The binder covers a patch of a Pseudomonas pyridoxamine 5'-phosphate oxidase family protein where a helix, acidic at one end and largely hydrophobic further along, lies beside a short strand, its adjoining loop and some charged residues near the N-terminus. The binder is a nanobody. Read every effect on binding here as a prediction drawn from computed structures, with nothing measured.

Target sequence: MIEITADMEVIIKQAILSSVVTFNENGTPNVSLKASLTVVSGGLYFIDIASPQTILNLRLNPAVEINVIDITQRRGYRFKGRALILLSNEDEFLVIANWVRAANGPEHPVHHVIKIEATSITPLLSPARVYGQSSSKSK

Starting nanobody, our initial working design: QVQLVESGGGLVQAGGSLRLSCAASGFTSNIYQMAWYRQAPGKEREWVAAIQWSDGDTKYADSVKGRFTISRDNAKNTVYLQMNSLKPEDTAVYYCYVFDRRGYWGQGTQVTVSA

Computed backbone of the complex, before any changes:
Amino acid sequence: MIEITADMEVIIKQAILSSVVTFNENGTPNVSLKASLTVVSGGLYFIDIASPQTILNLRLNPAVEINVIDITQRRGYRFKGRALILLSNEDEFLVIANWVRAANGPEHPVHHVIKIEATSITPLLSPARVYGQSSSKSK
Amino acid sequence: QVQLVESGGGLVQAGGSLRLSCAASGFTSNIYQMAWYRQAPGKEREWVAAIQWSDGDTKYADSVKGRFTISRDNAKNTVYLQMNSLKPEDTAVYYCYVFDRRGYWGQGTQVTVSA
């Protein structure tokens, strides 16, 4: 299990939106923007309010990619993994739903809570040796 | 064995204050979050406040924002709920909740706010 680091939590909290990529049944990509990506106690989650295509896709194929970028710092992370749609009677659903609802208001329905089991996490805007630093810098 | 020991409940007049405590012991894994819920007679149990164990970030139900403060003592695995400006509608049994990948409930402590 790949751990969510403190730096990743900082980036996730500072990002406004995340891109959630799923696969349609016909193999084409689907991208949904989510403001609800959050880390709770080392777990990575988002909630779904009204994204029926994302939920349909994840039920057929749990493969998921999530990109998050802090525009101010010009860096972010790519999370690749598998999505688990939590059941509403699970303790984990309860914890996440209340946490997200407190930030977004009690009027927002929480239809689904999606847990991300990351299998690969890659920094975006790679460190030193990025071509913009060494060879492609233009001024 | 997991144990949650709640204390601090009681009877108080409207406008008064109480401080609840919940000490958690017997956990073999890291505590991820501690929270308070409450249940008035004939009503569903409602979430009140939570604190994330890793960074101390807090969230509150709208009905208690500005009046209640959740806090923690990591060394003692203890969570507190400071309740100020209490109202009769705050009357309920208050439950401590601990999440460490499983949920554990305390037995509850009665808070009664008289007019």

Residues are numbered sequentially along each chain, without an antibody scheme.

In the binder's CDR3, the backbone of Gly103 hydrogen-bonds to target Asp91. If we introduce Gly103→Arg, does predicted binding go down? Yes, it drops sharply. The mutant has no reliable modeled pose, so contacts cannot explain the loss, though the loop may need glycine's small size or flexibility.

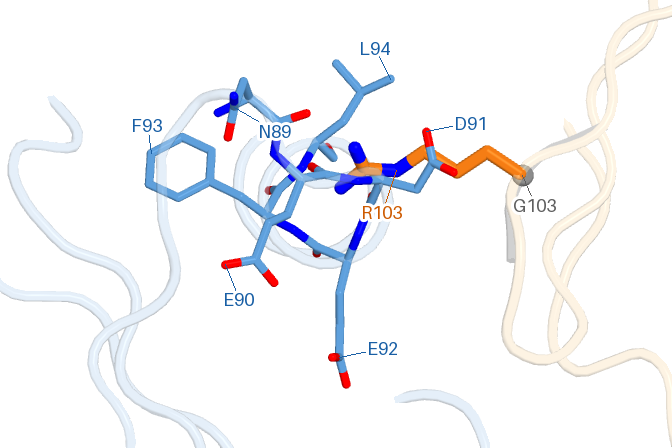
Gly103→Arg laid onto the earlier pose, with the old residue gray, the new one orange and target residues, including Asp91 and Leu94, blue. Dashes in these pictures mark polar contacts in a single prediction; the text goes by what most predictions agree on, which may be fewer bonds.

Lys59 in CDR2 rests against target Trp99 and Ala102. Up, down or flat: where does Lys59→Ile send predicted binding? Far down. No convincing complex emerges. Perhaps a branched side chain cannot lie along this helix as a long, flexible one can.

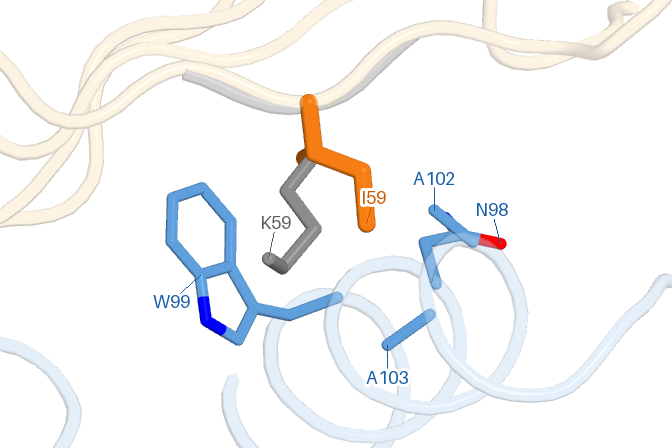
Lys59→Ile laid onto the earlier pose, by target Trp99 and Ala102.

Ile31 in CDR1 makes no lasting contact with the target. Would Ile31→Arg be a step backward? No, a predicted step forward, and it joins the working design. Arg31 forms a salt bridge with target Glu9, hydrogen-bonds to the Ile4 backbone and holds Ser41 through packing and a backbone bond. Binder Phe99 also gains a bond to Ser41, while Tyr32 and Gln52 lose theirs. A long, positive side chain probably suits this acidic corner.

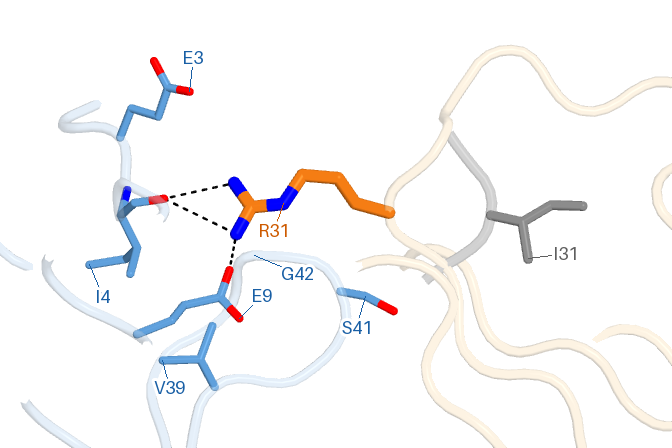
Ile31→Arg near target Ile4, Glu9 and Ser41, with the old binder laid onto the new pose.

Asp57 in CDR2 leans on target Trp99. Does Asp57→Lys lower expected binding? Yes, steeply, and the mutant's placement becomes uncertain. Target Lys13 is nearby and may favor an acid while repelling another lysine.

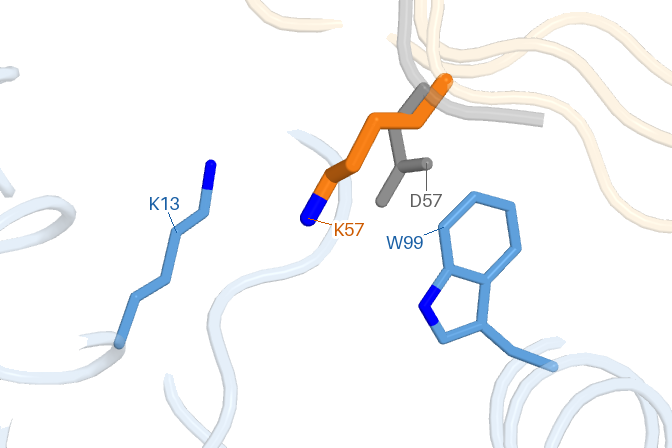
Asp57→Lys with target Lys13 and Trp99.

In the same binder loop, Asp55 forms a salt bridge with target Lys13 but sits near the like-charged Glu9. Is modeled binding up, down or flat with Asp55→Glu? Down, by a lot. Glu55 finds no steady partner, which suggests that the longer side chain puts the same charge in a poorer place.

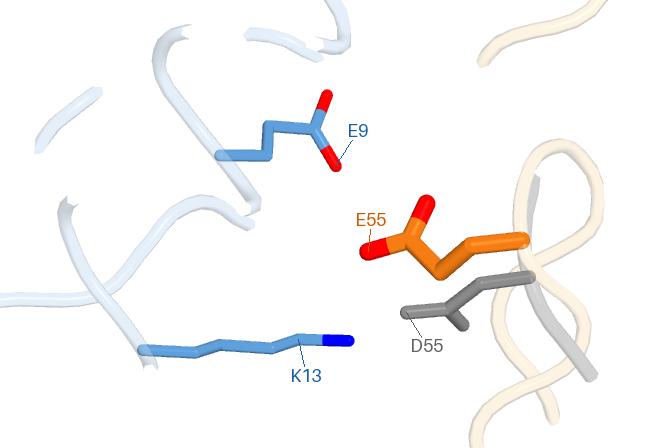
Asp55→Glu with target Glu9 and Lys13.

In CDR3, Tyr97 touches target Val95, while Phe99 lies against target Ser41, Asp91, Glu92 and Val95 and bonds to Ser41 through its backbone. Would Tyr97→Leu with Phe99→Trp set the binder back? No, the prediction is more like standing still, and the pair is not kept. Leu97 only grazes Val95, and the new tryptophan keeps the helix contacts but leaves Ser41. Binder Trp105 takes over from Gly103 in bonding to Asp91. The replacements could both be neutral, or they could cancel.

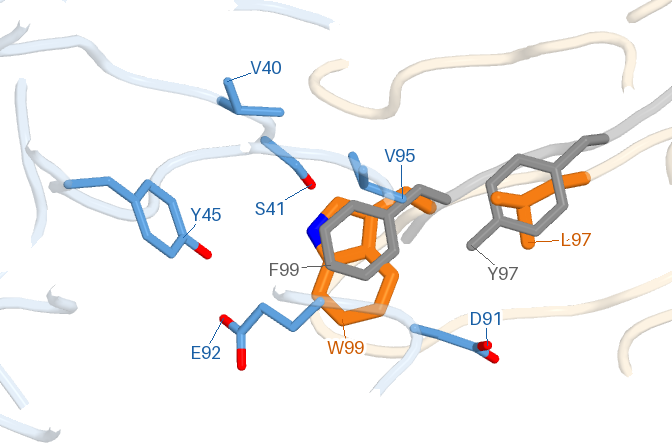
Tyr97→Leu and Phe99→Trp with target Ser41, Asp91, Glu92 and Val95.

Ser54 in CDR2 just brushes target Glu9. If we make Ser54→Met, does predicted binding fall? No, it holds steady, and serine stays. Met54 reaches target Ala6, and binder Arg31 adds a backbone-to-backbone bond with Ser41, but these additions apparently count for little.

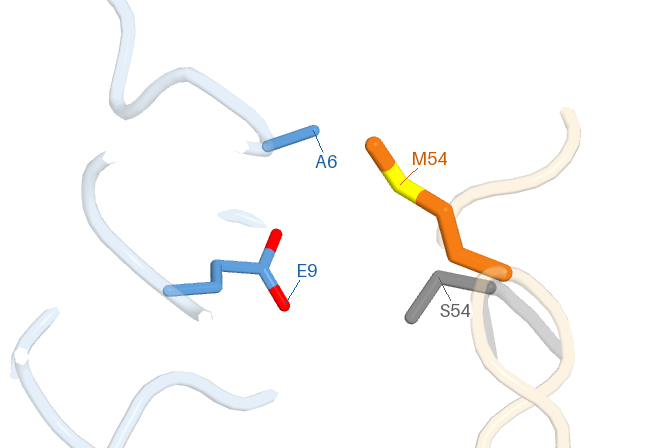
Ser54→Met with target Ala6 and Glu9.

Binder Arg31 engages target Ile4, Glu9 and Ser41. Up, down or flat for Arg31→Lys? Flat, as computed, so arginine remains. Lys31 keeps the Ser41 contacts and trades Ile4 and Glu9 for a salt bridge with target Glu3. Either positive side chain seems able to find an acid here.

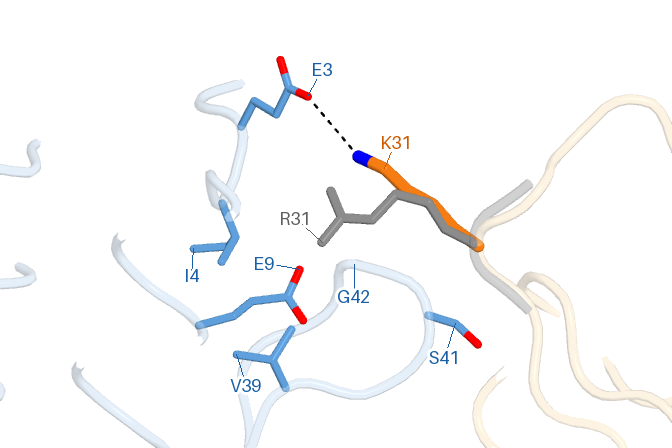
Arg31→Lys with target Glu3, Glu9 and Ser41.

Would Arg31→Ser, replacing that same salt-bridging arginine, be a step backward? Yes, predicted binding worsens. Ser31 hydrogen-bonds to the backbones of target Ser41 and Gly42 but makes no salt bridge, supporting the idea that reach and positive charge matter.

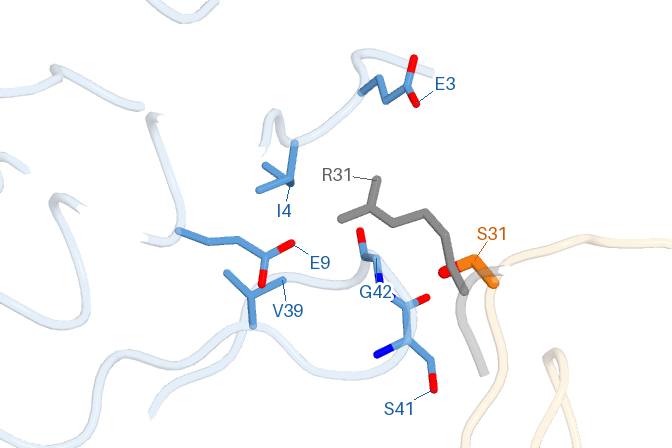
Arg31→Ser with target Glu9, Ser41 and Gly42.

Near Arg31 and its bridge to target Glu9, binder Gln33 sits against target Val40. If we combine Arg31→Ile and Gln33→Glu, does expected binding go down? Yes, it plunges, leaving no trustworthy pose. The starting design docks with Ile31, so an acid beside hydrophobic Val40 probably adds to the cost of losing arginine.

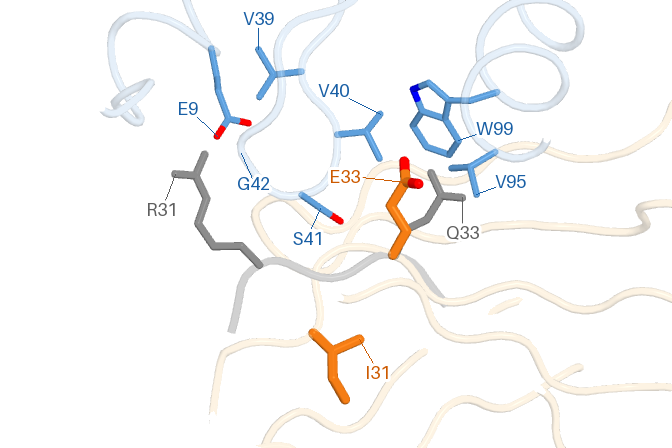
Arg31→Ile and Gln33→Glu laid onto the earlier pose, near target Glu9, Val40 and Ser41.

Binder Asp57 still rests on target Trp99. Does Asp57→Ile move predicted binding up, move it down or leave it flat? Far down. Ile57 also touches that tryptophan, though binder Gln33 loses contact with Val40. Since lysine fares badly too, aspartate's charge near target Lys13 may matter more than packing alone.

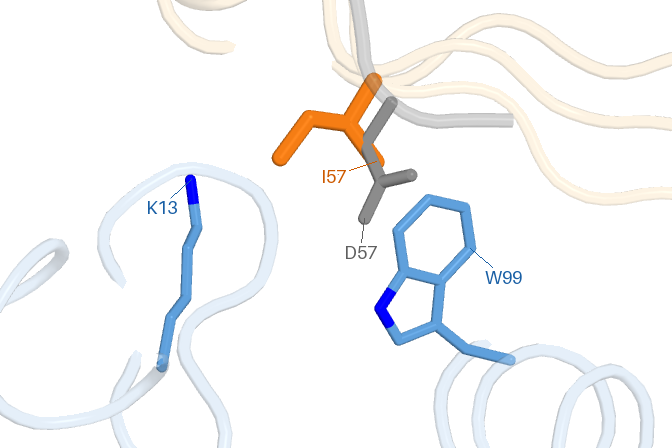
Asp57→Ile with target Lys13 and Trp99.

Binder Arg31 and Phe99 both hold target Ser41, with the former also reaching Glu9 and the latter the helix around Val95. Would Arg31→Thr plus Phe99→His be a setback? Yes, a large predicted one, with no dependable pose. Losing both a charge and a hydrophobic ring could explain it, but we cannot divide the blame.

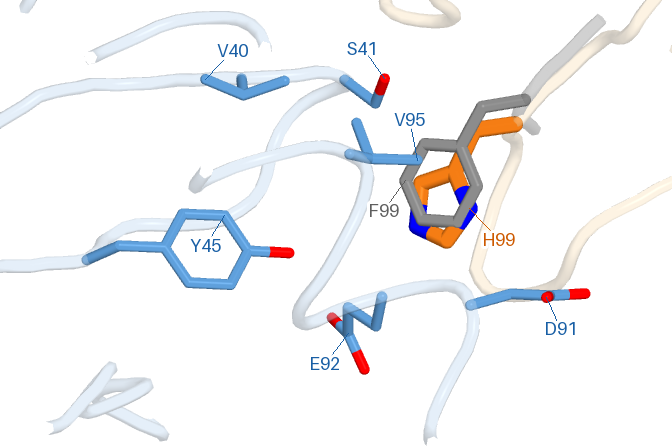
Phe99→His with target Ser41, Asp91, Glu92 and Val95.

Binder Phe99 spans target Ser41, Asp91, Glu92 and Val95. If we introduce Phe99→Trp alone, does modeled binding go down? No, it goes up, and this mutant becomes the working design. The tryptophan keeps the helix contacts and the backbone bond to Ser41, although packing against Ser41 and binder Gly103's bond to Asp91 are lost. A broader ring likely covers the helix better, and Tyr97→Leu appears to mask that benefit in the earlier pair.

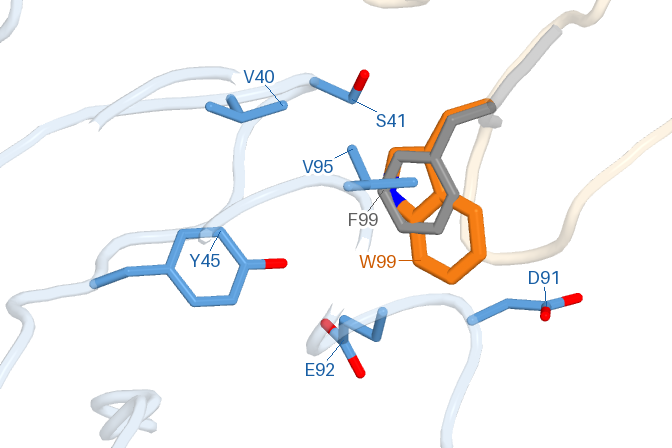
Phe99→Trp with target Ser41, Asp91, Glu92 and Val95.

Binder Gly103 now has no regular partner on the target. Up, down or flat for Gly103→Pro? Predicted binding goes far down, and the mutant cannot be placed with confidence. As with arginine here, the likely trouble is a loop that needs a small, flexible residue, even without a direct contact.

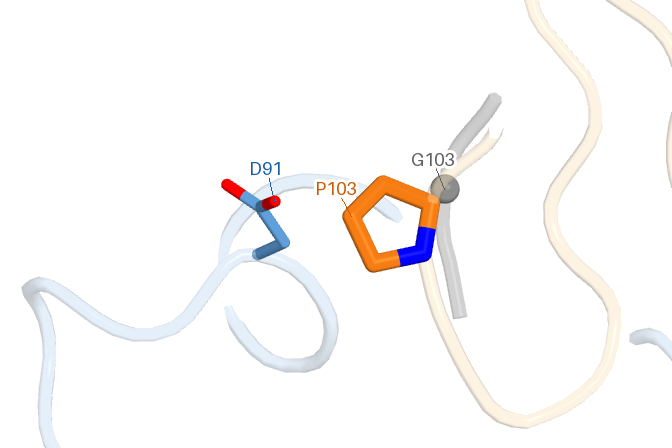
Gly103→Pro with target Asp91.

Binder Arg31 now pairs with both target Glu3 and Glu9 while holding Ile4 and Ser41. Would Arg31→Pro be a step backward? Yes, expected binding worsens greatly, and no clear pose remains. Proline removes the charge and restricts the backbone, and both changes may contribute.

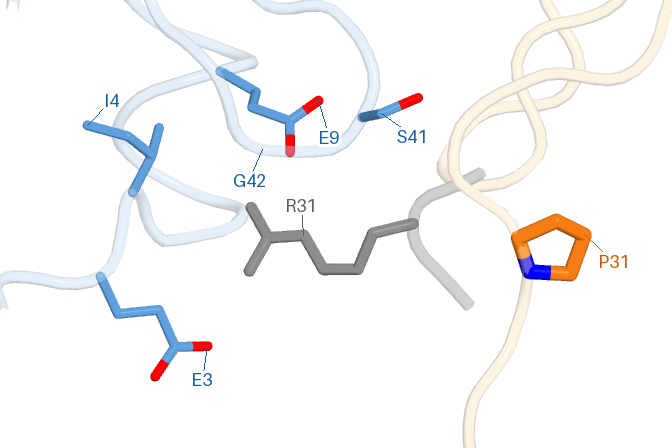
Arg31→Pro laid onto the earlier pose, near target Glu3, Glu9 and Ser41.

Binder Asp55 bridges to target Lys13 close to Glu9, and binder Lys59 lies along target Trp99, Ala102 and Ala103. With Asp55→Ser and Lys59→Arg together, does predicted binding drop? No, it rises, and both enter the working design. Ser55 has no persistent contact, while Arg59 keeps lysine's packing and adds a hydrogen bond to the backbone of target Trp99. That bond may help, as may removing an acid near Glu9, but neither replacement is tested alone.

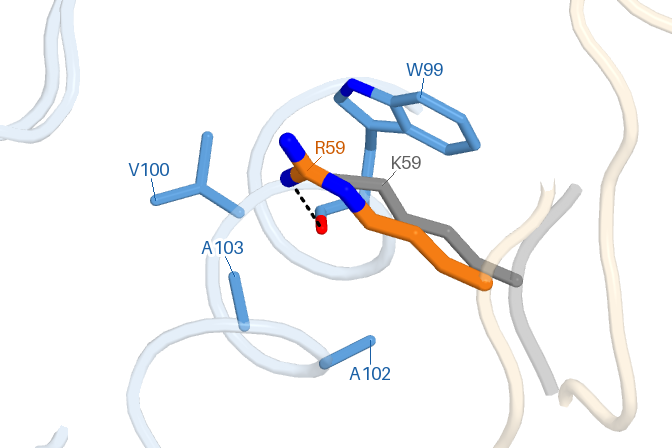
Lys59→Arg with target Trp99, Ala102 and Ala103.

The binder's own Trp99 covers target Asp91, Glu92 and Val95, with a backbone bond to Ser41. Up, down or flat: how does Trp99→Tyr affect computed binding? Down, so tryptophan stays. Tyr99 touches all those residues but loses the Ser41 bond, while binder Gly103 regains its bond to Asp91. Like phenylalanine, tyrosine may offer too little ring surface.

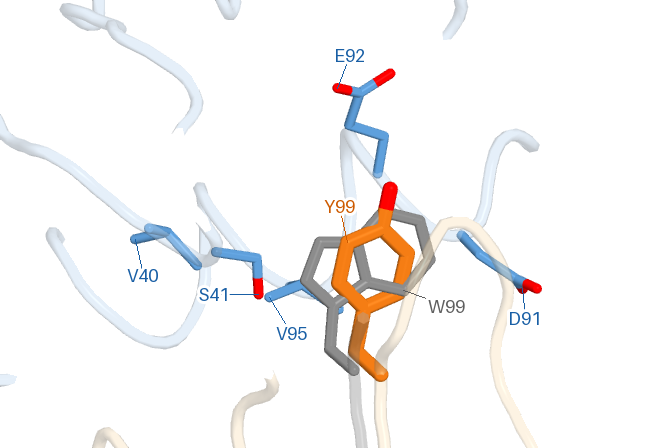
Binder Trp99→Tyr with target Ser41, Asp91, Glu92 and Val95.

The best design overall carries Ile31→Arg, Asp55→Ser, Lys59→Arg and Phe99→Trp. It is predicted to bind far better than the start, and its interface is modeled with confidence.

Final sequence: QVQLVESGGGLVQAGGSLRLSCAASGFTSNRYQMAWYRQAPGKEREWVAAIQWSSGDTRYADSVKGRFTISRDNAKNTVYLQMNSLKPEDTAVYYCYVWDRRGYWGQGTQVTVSA

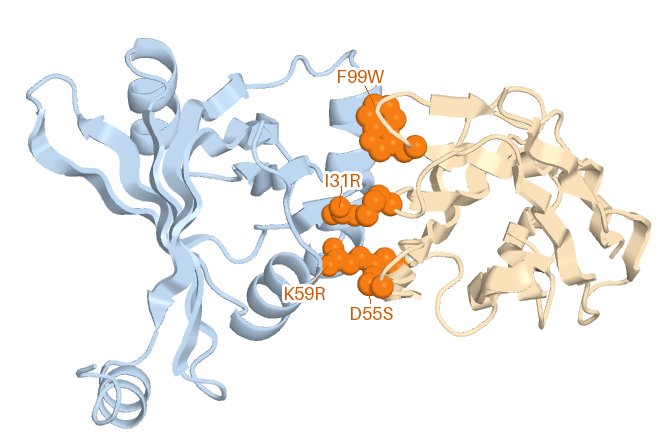
The whole final complex, with the target pale blue, the binder pale orange and side chains that differ from the start as orange spheres.

So what does this target want? The predictions favor a long, positive side chain at binder position 31, facing target Glu3 and Glu9, and tryptophan at binder position 99, over target Asp91, Glu92 and Val95. They favor aspartate at 57, which in the final model touches target Trp99 and forms a salt bridge with Lys13, and serine at 55 together with arginine at 59. Tyrosine at 97 against target Val95, glutamine at 33 against Val40 and glycine at 103 also look worth keeping. Binder Tyr37, Trp47, Ala50, Gln52 and Asp62 complete the modeled interface, though no mutant tests them.

The predictions disfavor losing the positive charge at 31, smaller rings at 99, glutamate at 55, lysine or isoleucine at 57, isoleucine at 59, and arginine or proline at 103. On this surface, they reward well-placed charges around a broad aromatic contact with the helix.